Client: The target is a bacterial GrpB family protein, with this sequence: MKILKYEKIKARFLPWSEVYLSVAQTLIAFIRTPALDVIHIGSTSAKIGGKGIIDLSVLYEDGDLDLAVGHLKALGFQDQISAKPFPPERPRKDGTIFYEGEKYFVHVHVIKKECEEHQKQMLYKEYMLANPHARKAYEQTKQSILANGITEQEAYGALKSPFVKSILNQTTLREG

The starting design is this minibinder: MSKEDKFLLENFFSLITYDEEKDRFIFQEPSDDEYVILDKDGVIKNAAIFMDIDESEVKLFKKDGDYYVYILGEEFKLKR

Predicted structure:
């Protein structure tokens, strides 16, 4: 398997497909090590339509964040290109693959094993897999938001950073 | 409301943030670095669609600097 350059995709809605499970299993087998567990997460793991991006979590033990990031970079995954990247303690690495002649976009989240985010990912997945009505409602809501919203890519996360907020408070002198 | 409905609504509203600086709402999935800007009506309408109820049954209001959504008998605080 070869990890190709990631390119951003526009907001879109694709119906869910069984092939996402096969792509995810192939990626898991490619990425996993004795030290790093890998799980399929997000809408493609939960039979929910959306952008069709394969979301994975690489689960690291305490002290192994740099090991996990280094491993993904060695395999060919790239740093997230975003004005508001995920936090350093749970970064996202991006890539593209071909599977049976088709291109798939891949997001690999690096998160601490058994942290709150990992638990939420698993609870969400379990609930959605067991509840077809919830899946349908969530899909319909995503389609409605796409039809009625304005899509924008900005550095939103940077403005919410405690460090950036602290600097802004120190330098902001406007009276209300 | 059922425990299941409350869990669904908590997850849905966790994807919406009030941007106080620009006075707008942001919908964003956790795995995505793109987002959608919503106004007050957009928040109300999409919450109603999510639970398959009429818009008139959903209220969005501000209390102590935070926005809340009242839906199906409960309040949900939006993140900032």
């Amino acid at each position: 398997m070869k990890i190709l350059k990631y390119e951003k995709i526009k907001a879109r809605f694709l119906p869910w497909s069984e092939v996402y499970l096969s792509v995810a299993q192939t990626l898991i087998a490619f990425i996993r090590t004795p030290a790093l567990d890998v799980i399929h997460i997000g809408s493609t793991s939960a039979k929910i339509g959306g952008k069709g991006i394969i979301d994975l979590s690489v689960l690291y033990e305490d002290g192994d964040l740099d090991l996990a990031v280094g491993h993904l970079k060695a395999l060919g995954f790239q740093d997230q290109i975003s004005a508001k990247p995920f936090p350093p303690e749970r970064p996202r690495k991006d890539g593209t693959i071909f599977y049976e002649g088709e291109k798939y976009f891949v997001h690999v989240h690096v998160i601490k094993k058994e942290c709150e985010e990992h638990q939420k990912q698993m609870l969400y997945k379990e609930y959605m897999l067991a509840n077809p009505h919830a899946r349908k409602a969530y899909e319909q809501t995503k389609q409605s938001i796409l039809a009625n919203g304005i899509t924008e890519q900005e550095a939103y996360g940077a403005l919410k950073s405690p460090f950036v907020k602290s600097i802004l408070n120190q330098t902001t002198l406007r009276e209300g | 409301m059922s425990k299941e409905d409350k869990f669904l609504l908590e997850n849905f509203f966790s994807l919406i943030t009030y941007d106080e600086e620009k006075d707008r709402f942001i919908f964003q999935e956790p795995s995505d670095d793109e987002y959608v800007i919503l106004d007050k009506d957009g928040v109300i309408k999409n919450a109603a669609i999510f639970m398959d109820i009429d818009e008139s049954e959903v209220k969005l209001f501000k209390k102590d600097g935070d926005y809340y959504v009242y839906i199906l008998g409960e309040e949900f605080k939006l993140k900032r």

Consultant: All structures and outcomes here are computed rather than measured, with each effect drawn from comparing predicted interfaces.

Client: What does D19E do to the starting design?

Consultant: It leaves the design about as likely to bind, by the model. The binder's D19, on its first strand, only grazes target Y156, and the longer glutamate finds no stable partner. The pose shifts and a few other contacts drop away. The starting design remains the template.

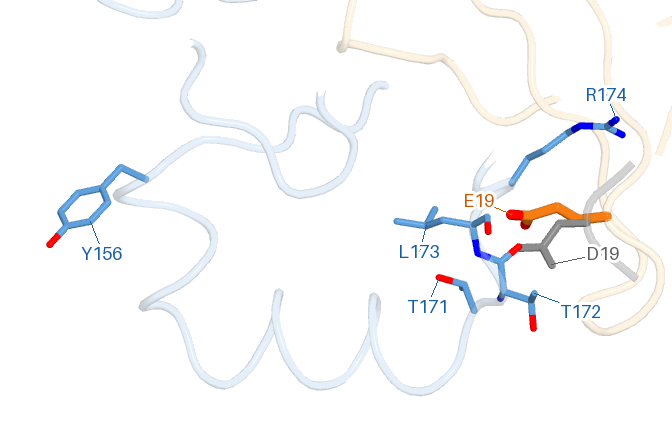
D19E near target Y156 and T171 to R174, with the old side chain gray, the new one orange and target residues blue. In every panel, a dashed line is a polar contact in that particular model; only those that persist from model to model count as bonds in the text.

Client: What about N11F, in the binder's first helix?

Consultant: The model makes this design far more likely to bind. The asparagine hardly reaches target Y124, whereas phenylalanine packs against Y124, M128 and Y138. A large nonpolar ring probably fills an aromatic and methionine patch that the small amide leaves open. N11F is carried forward into the template.

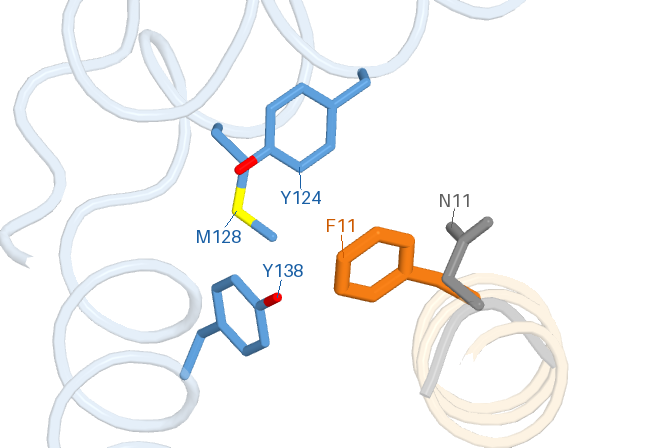
N11F with target Y124, M128 and Y138.

Client: And E29D together with I49A?

Consultant: Predicted binding becomes far less likely, and the model cannot place the binder with confidence. In the template, loop residue E29 hydrogen-bonds to target Y138 and forms a salt bridge with K142, while I49, in the second helix, rests on target Q140 and T141. Shortening either could remove support, but this design cannot separate them.

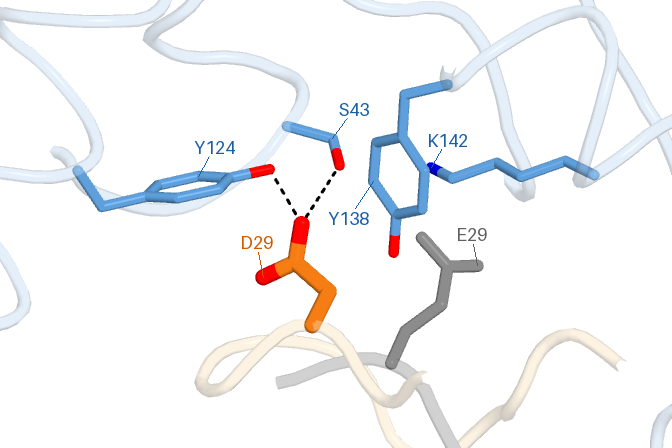
E29D with target S43, Y124, Y138 and K142.

Client: How does L15F fare in the first helix?

Consultant: It is less likely to bind, by the model. Leucine and phenylalanine both pack against target Y138, so the ring adds no partner, and binder E29 stops packing against target K142. The extra bulk may disturb the arrangement around Y138. The template keeps leucine.

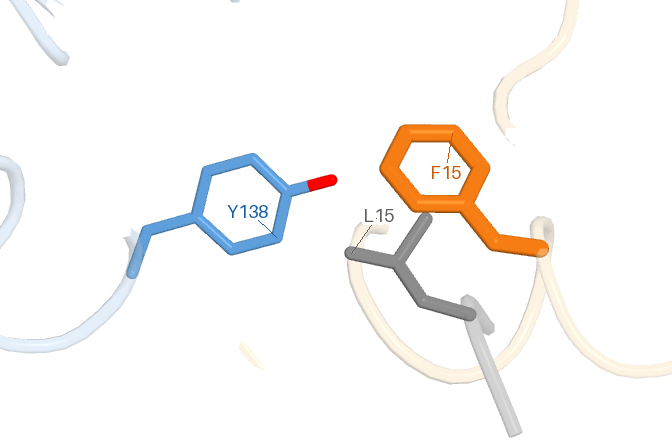
L15F with target Y138.

Client: What happens with E29P and E34N, both in the loop?

Consultant: The modelled chance of binding falls sharply. Proline cannot reproduce E29's bonds to target Y138 and K142. E34 has a salt bridge to target K51 and a hydrogen bond to the backbone of target A11, but asparagine merely brushes K51 and E152. The pose moves, and binder I37 loses its backbone pairing with target I150. Removing two acids that face lysines plausibly loosens the loop, though their shares are unknown.

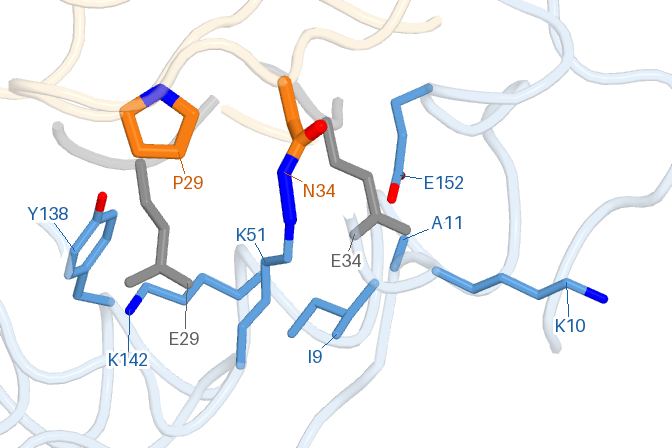
E29P and E34N with target I9, K10, A11, K51, Y138, K142 and E152.

Client: What does F50L do in the second helix?

Consultant: This design is much more likely to bind, according to the model. Phenylalanine packs against target A137, Y138 and T141. Of these, leucine packs only against A137 here, while the backbone hydrogen bond to T141 stays. Elsewhere, binder F12 gains target I145 and binder E4 gains a backbone hydrogen bond to target Y127, although some contacts near target E152 go. The smaller side chain may let the helices settle better, but the contacts alone don't explain so large a gain. F50L joins the template.

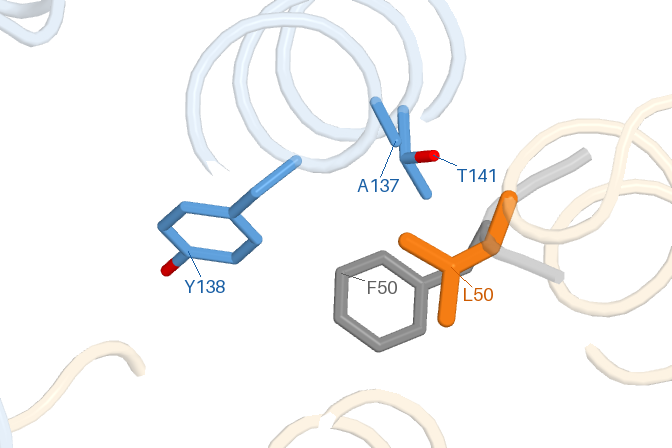
F50L with target A137, Y138 and T141.

Client: How about F12N, in the first helix?

Consultant: By the model, it is far less likely to bind. F12 lies against target T141 and I145, while asparagine scarcely touches T141. The pose shifts, and neighbouring F11 comes off target M128. A small polar group seems a poor replacement for the ring on this surface.

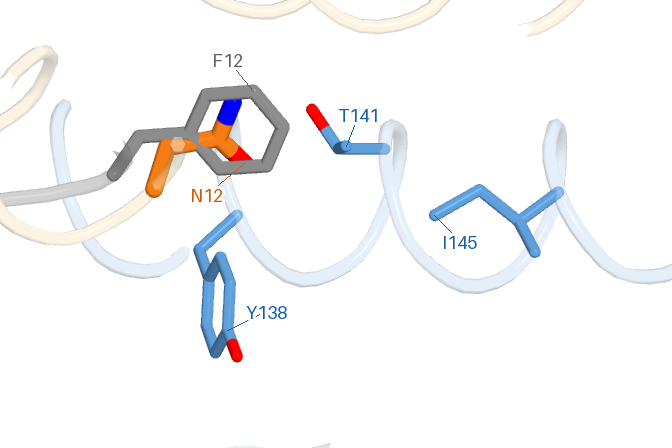
F12N with target Y138, T141 and I145.

Client: And F12Q at the same position?

Consultant: That is also far less likely to bind in the prediction. Glutamine only skims target Y138 and T141, and the second helix loses its hydrogen bonds to target S144 and T141. Both amides do badly, which suggests that the position needs nonpolar bulk as well as reach.

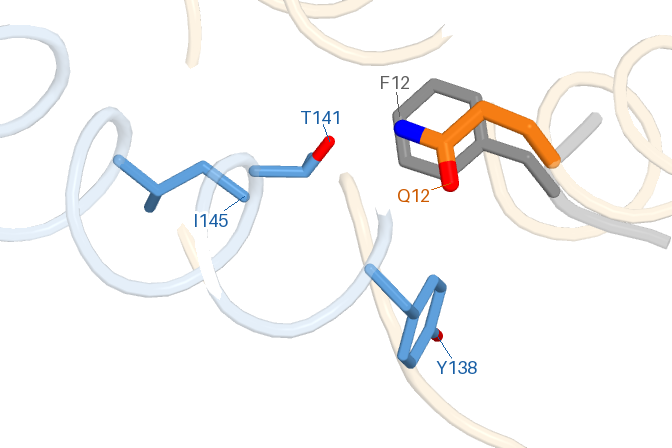
F12Q with target Y138, T141 and I145.

Client: What comes of K45E with E57K?

Consultant: The pair makes the design more likely to bind, by the model. K45, in the second helix, gives up its hydrogen bond and packing with target N148. Neither new side chain holds a steady target contact, and neither does the original E57 in its loop. Elsewhere, binder R24 and Y35 bond to target E152, and binder I37 packs against target I150. The effect looks indirect and cannot be credited to either substitution alone. Both enter the template.

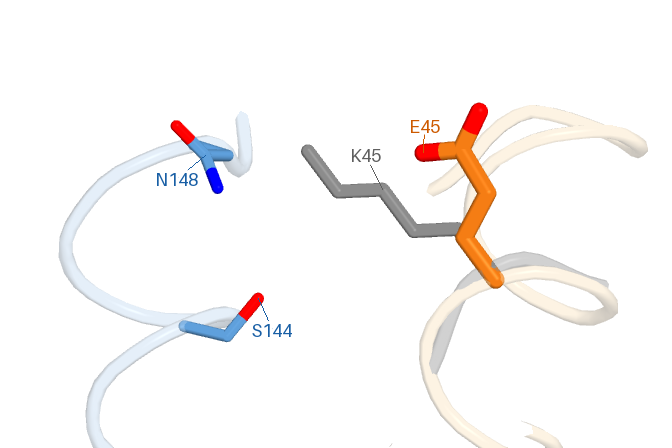
K45E with target S144 and N148.

Client: What is the effect of F11Q?

Consultant: The model finds binding much less likely. Glutamine trades the ring's packing on target Y124, M128 and Y138 for a faint touch on Y124, much like the original asparagine. The pose changes, and binder L15, F27 and E29 each lose a contact with Y138. F11 appears to help seat its neighbours too.

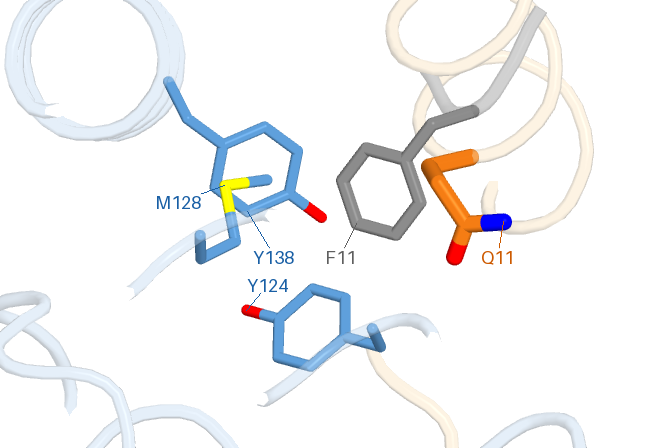
F11Q with target Y124, M128 and Y138.

Client: What about E29D on its own?

Consultant: It is far less likely to bind, by the model. Aspartate retains the hydrogen bond to target Y138 and the salt bridge to K142, but no longer packs against K142. The pose shifts, binder D32 loses its salt bridge to target K51, and binder D33 loses its hydrogen bonds to target Q80 and S82. Reaching the same partners with a shorter side chain probably pulls the loop out of place.

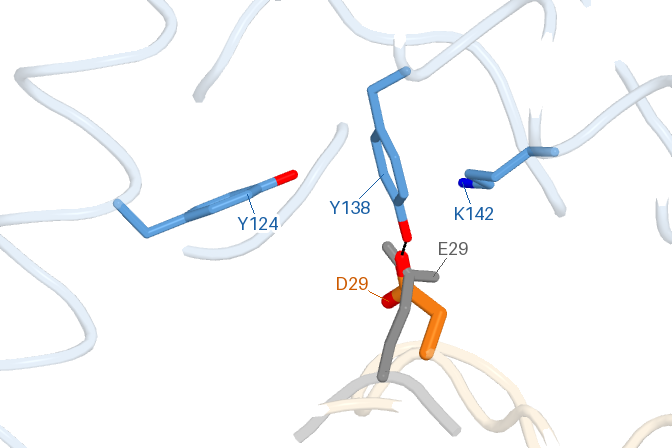
E29D with target Y124, Y138 and K142.

Client: How do F11Y and V36Y do together?

Consultant: The predicted likelihood of binding is essentially unchanged. Tyrosine at 11 holds target Y124 and Y138 but loses M128. On the third strand, tyrosine at 36 keeps valine's contacts with target I145 and G149 and adds L146 and T151. Both may be tolerated, or a gain may offset a loss. The template stays as it is.

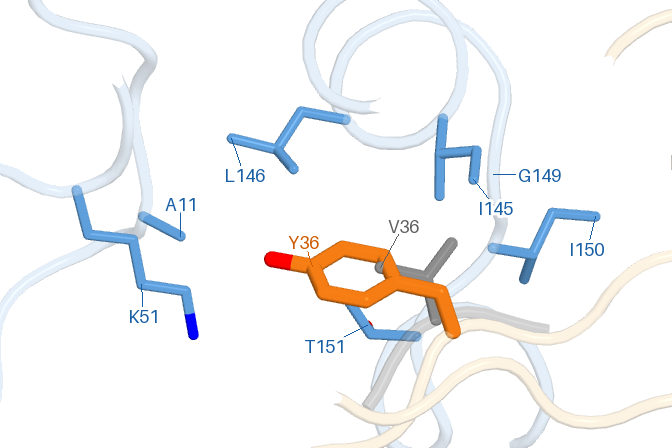
V36Y with target A11, K51, I145, L146, G149, I150 and T151.

Client: And F12Y with I49S?

Consultant: Binding is much less likely in the model. Tyrosine at 12 keeps target T141 but loses I145, and serine at 49 barely reaches T141, where isoleucine packs. The binder also shifts. Both substitutions add a hydroxyl where nonpolar side chains meet the target helix, and either could be responsible.

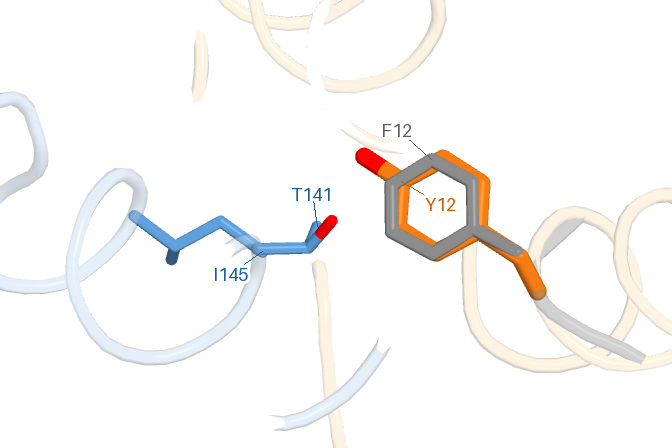
F12Y with target T141 and I145, the old binder overlaid on the new pose.

Client: What do L38F and N46Q give?

Consultant: They give a design that is less likely to bind, by the model. On the third strand, phenylalanine packs against target I145, which leucine only brushes. In the second helix, glutamine preserves N46's contacts with target S144 and I145 but loses T141. Binder F27, I37 and L50 also lose packing, so the two larger side chains may crowd this region. The template is unchanged.

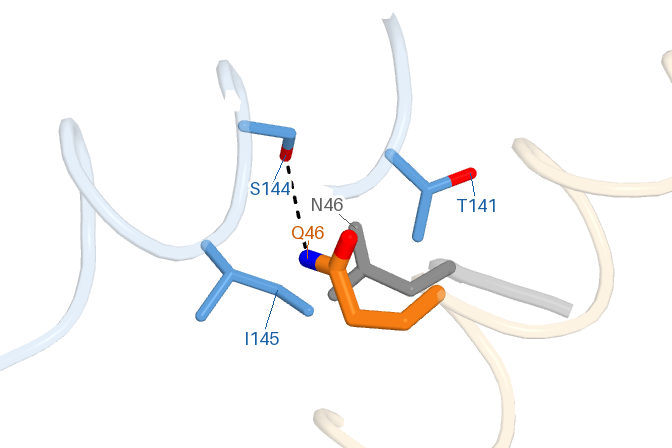
N46Q with target T141, S144 and I145.

Client: How about R24K with N46W?

Consultant: Here the computed chance of binding drops steeply. On the second strand, lysine fails to keep R24's salt bridge to target E152. Tryptophan packs against target T141 and I145 as N46 does, but loses the hydrogen bond to S144. The pose moves, and binder F12 leaves T141 and I145. The bulky ring may displace it, though the lost salt bridge could matter too.

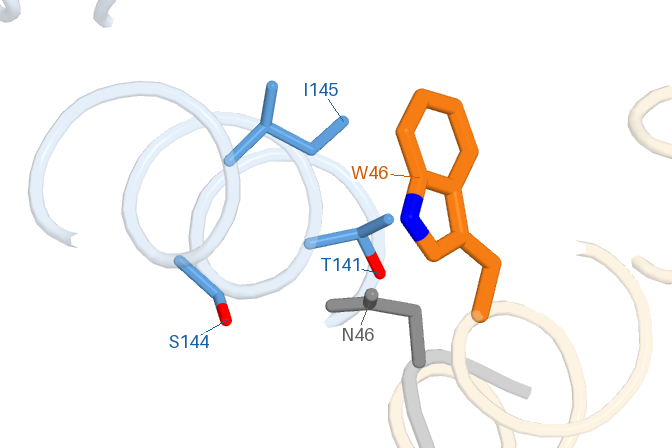
N46W with target T141, S144 and I145.

Client: What about F11G and I49Q?

Consultant: This design is far less likely to bind, by the model, and no reliable placement emerges. Glycine removes the ring that covers target Y124, M128 and Y138, and can also weaken a helix. Glutamine replaces the isoleucine against target T141. Given F11Q, losing the ring could be enough, so the cost of I49Q remains uncertain.

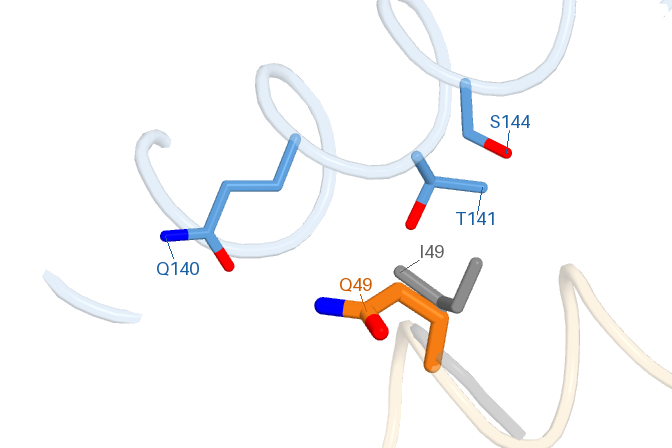
I49Q with target Q140, T141 and S144, the variant overlaid on the earlier design's pose.

Client: And D32W in the loop?

Consultant: The model rates it less likely to bind. Tryptophan packs against target K51 and L146, but gives up aspartate's salt bridge to K51, and neighbouring D33 loses its hydrogen bonds to target Q80 and S82. The added packing apparently does not repay those polar losses. The template keeps D32.

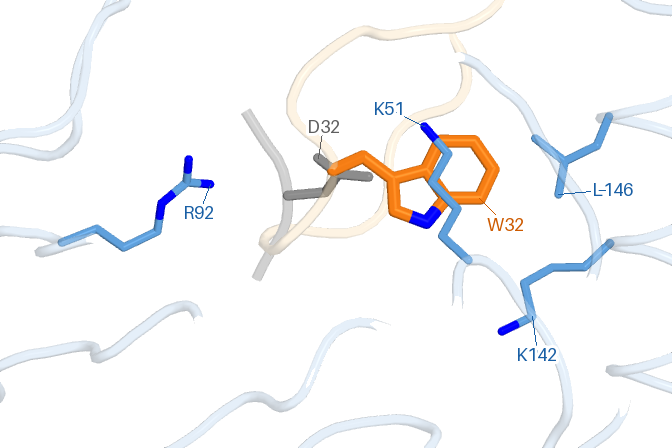
D32W with target K51, R92, K142 and L146.

Client: Which design is best overall?

Consultant: The template carrying N11F, K45E, F50L and E57K. It has a confident predicted interface and is far more likely to bind than the start, by the model. Its sequence is: MSKEDKFLLEFFFSLITYDEEKDRFIFQEPSDDEYVILDKDGVIENAAILMDIDESKVKLFKKDGDYYVYILGEEFKLKR

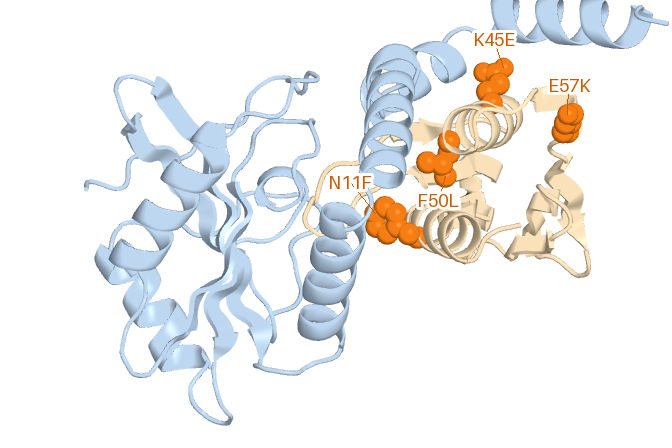
The whole final complex, with the target pale blue, the binder pale orange and side chains that differ from the start as orange spheres.

Client: What does this target want from a binder?

Consultant: The predictions favor nonpolar packing along the target's helices. Binder position 11 needs an aromatic ring against target Y124, M128 and Y138, and position 12 does best with phenylalanine against target T141 and I145. Leucine is preferred to phenylalanine at 15 and 50, both beside target Y138 in the final design.

They also favor an acidic loop. Binder E29 needs its full length to meet target Y138 and K142, while binder D32 and E34 pair with target K51, and D33 with target K8 and R92. Binder I37 pairs its backbone with target I150. Binder R24 at target E152, N46 at target S144 and I49 at target T141 look worth keeping, though they, like E34, change only alongside other substitutions.

The predictions argue against amides at 11 or 12, a shorter acid at 29, and trading the charge at 32 for bulk.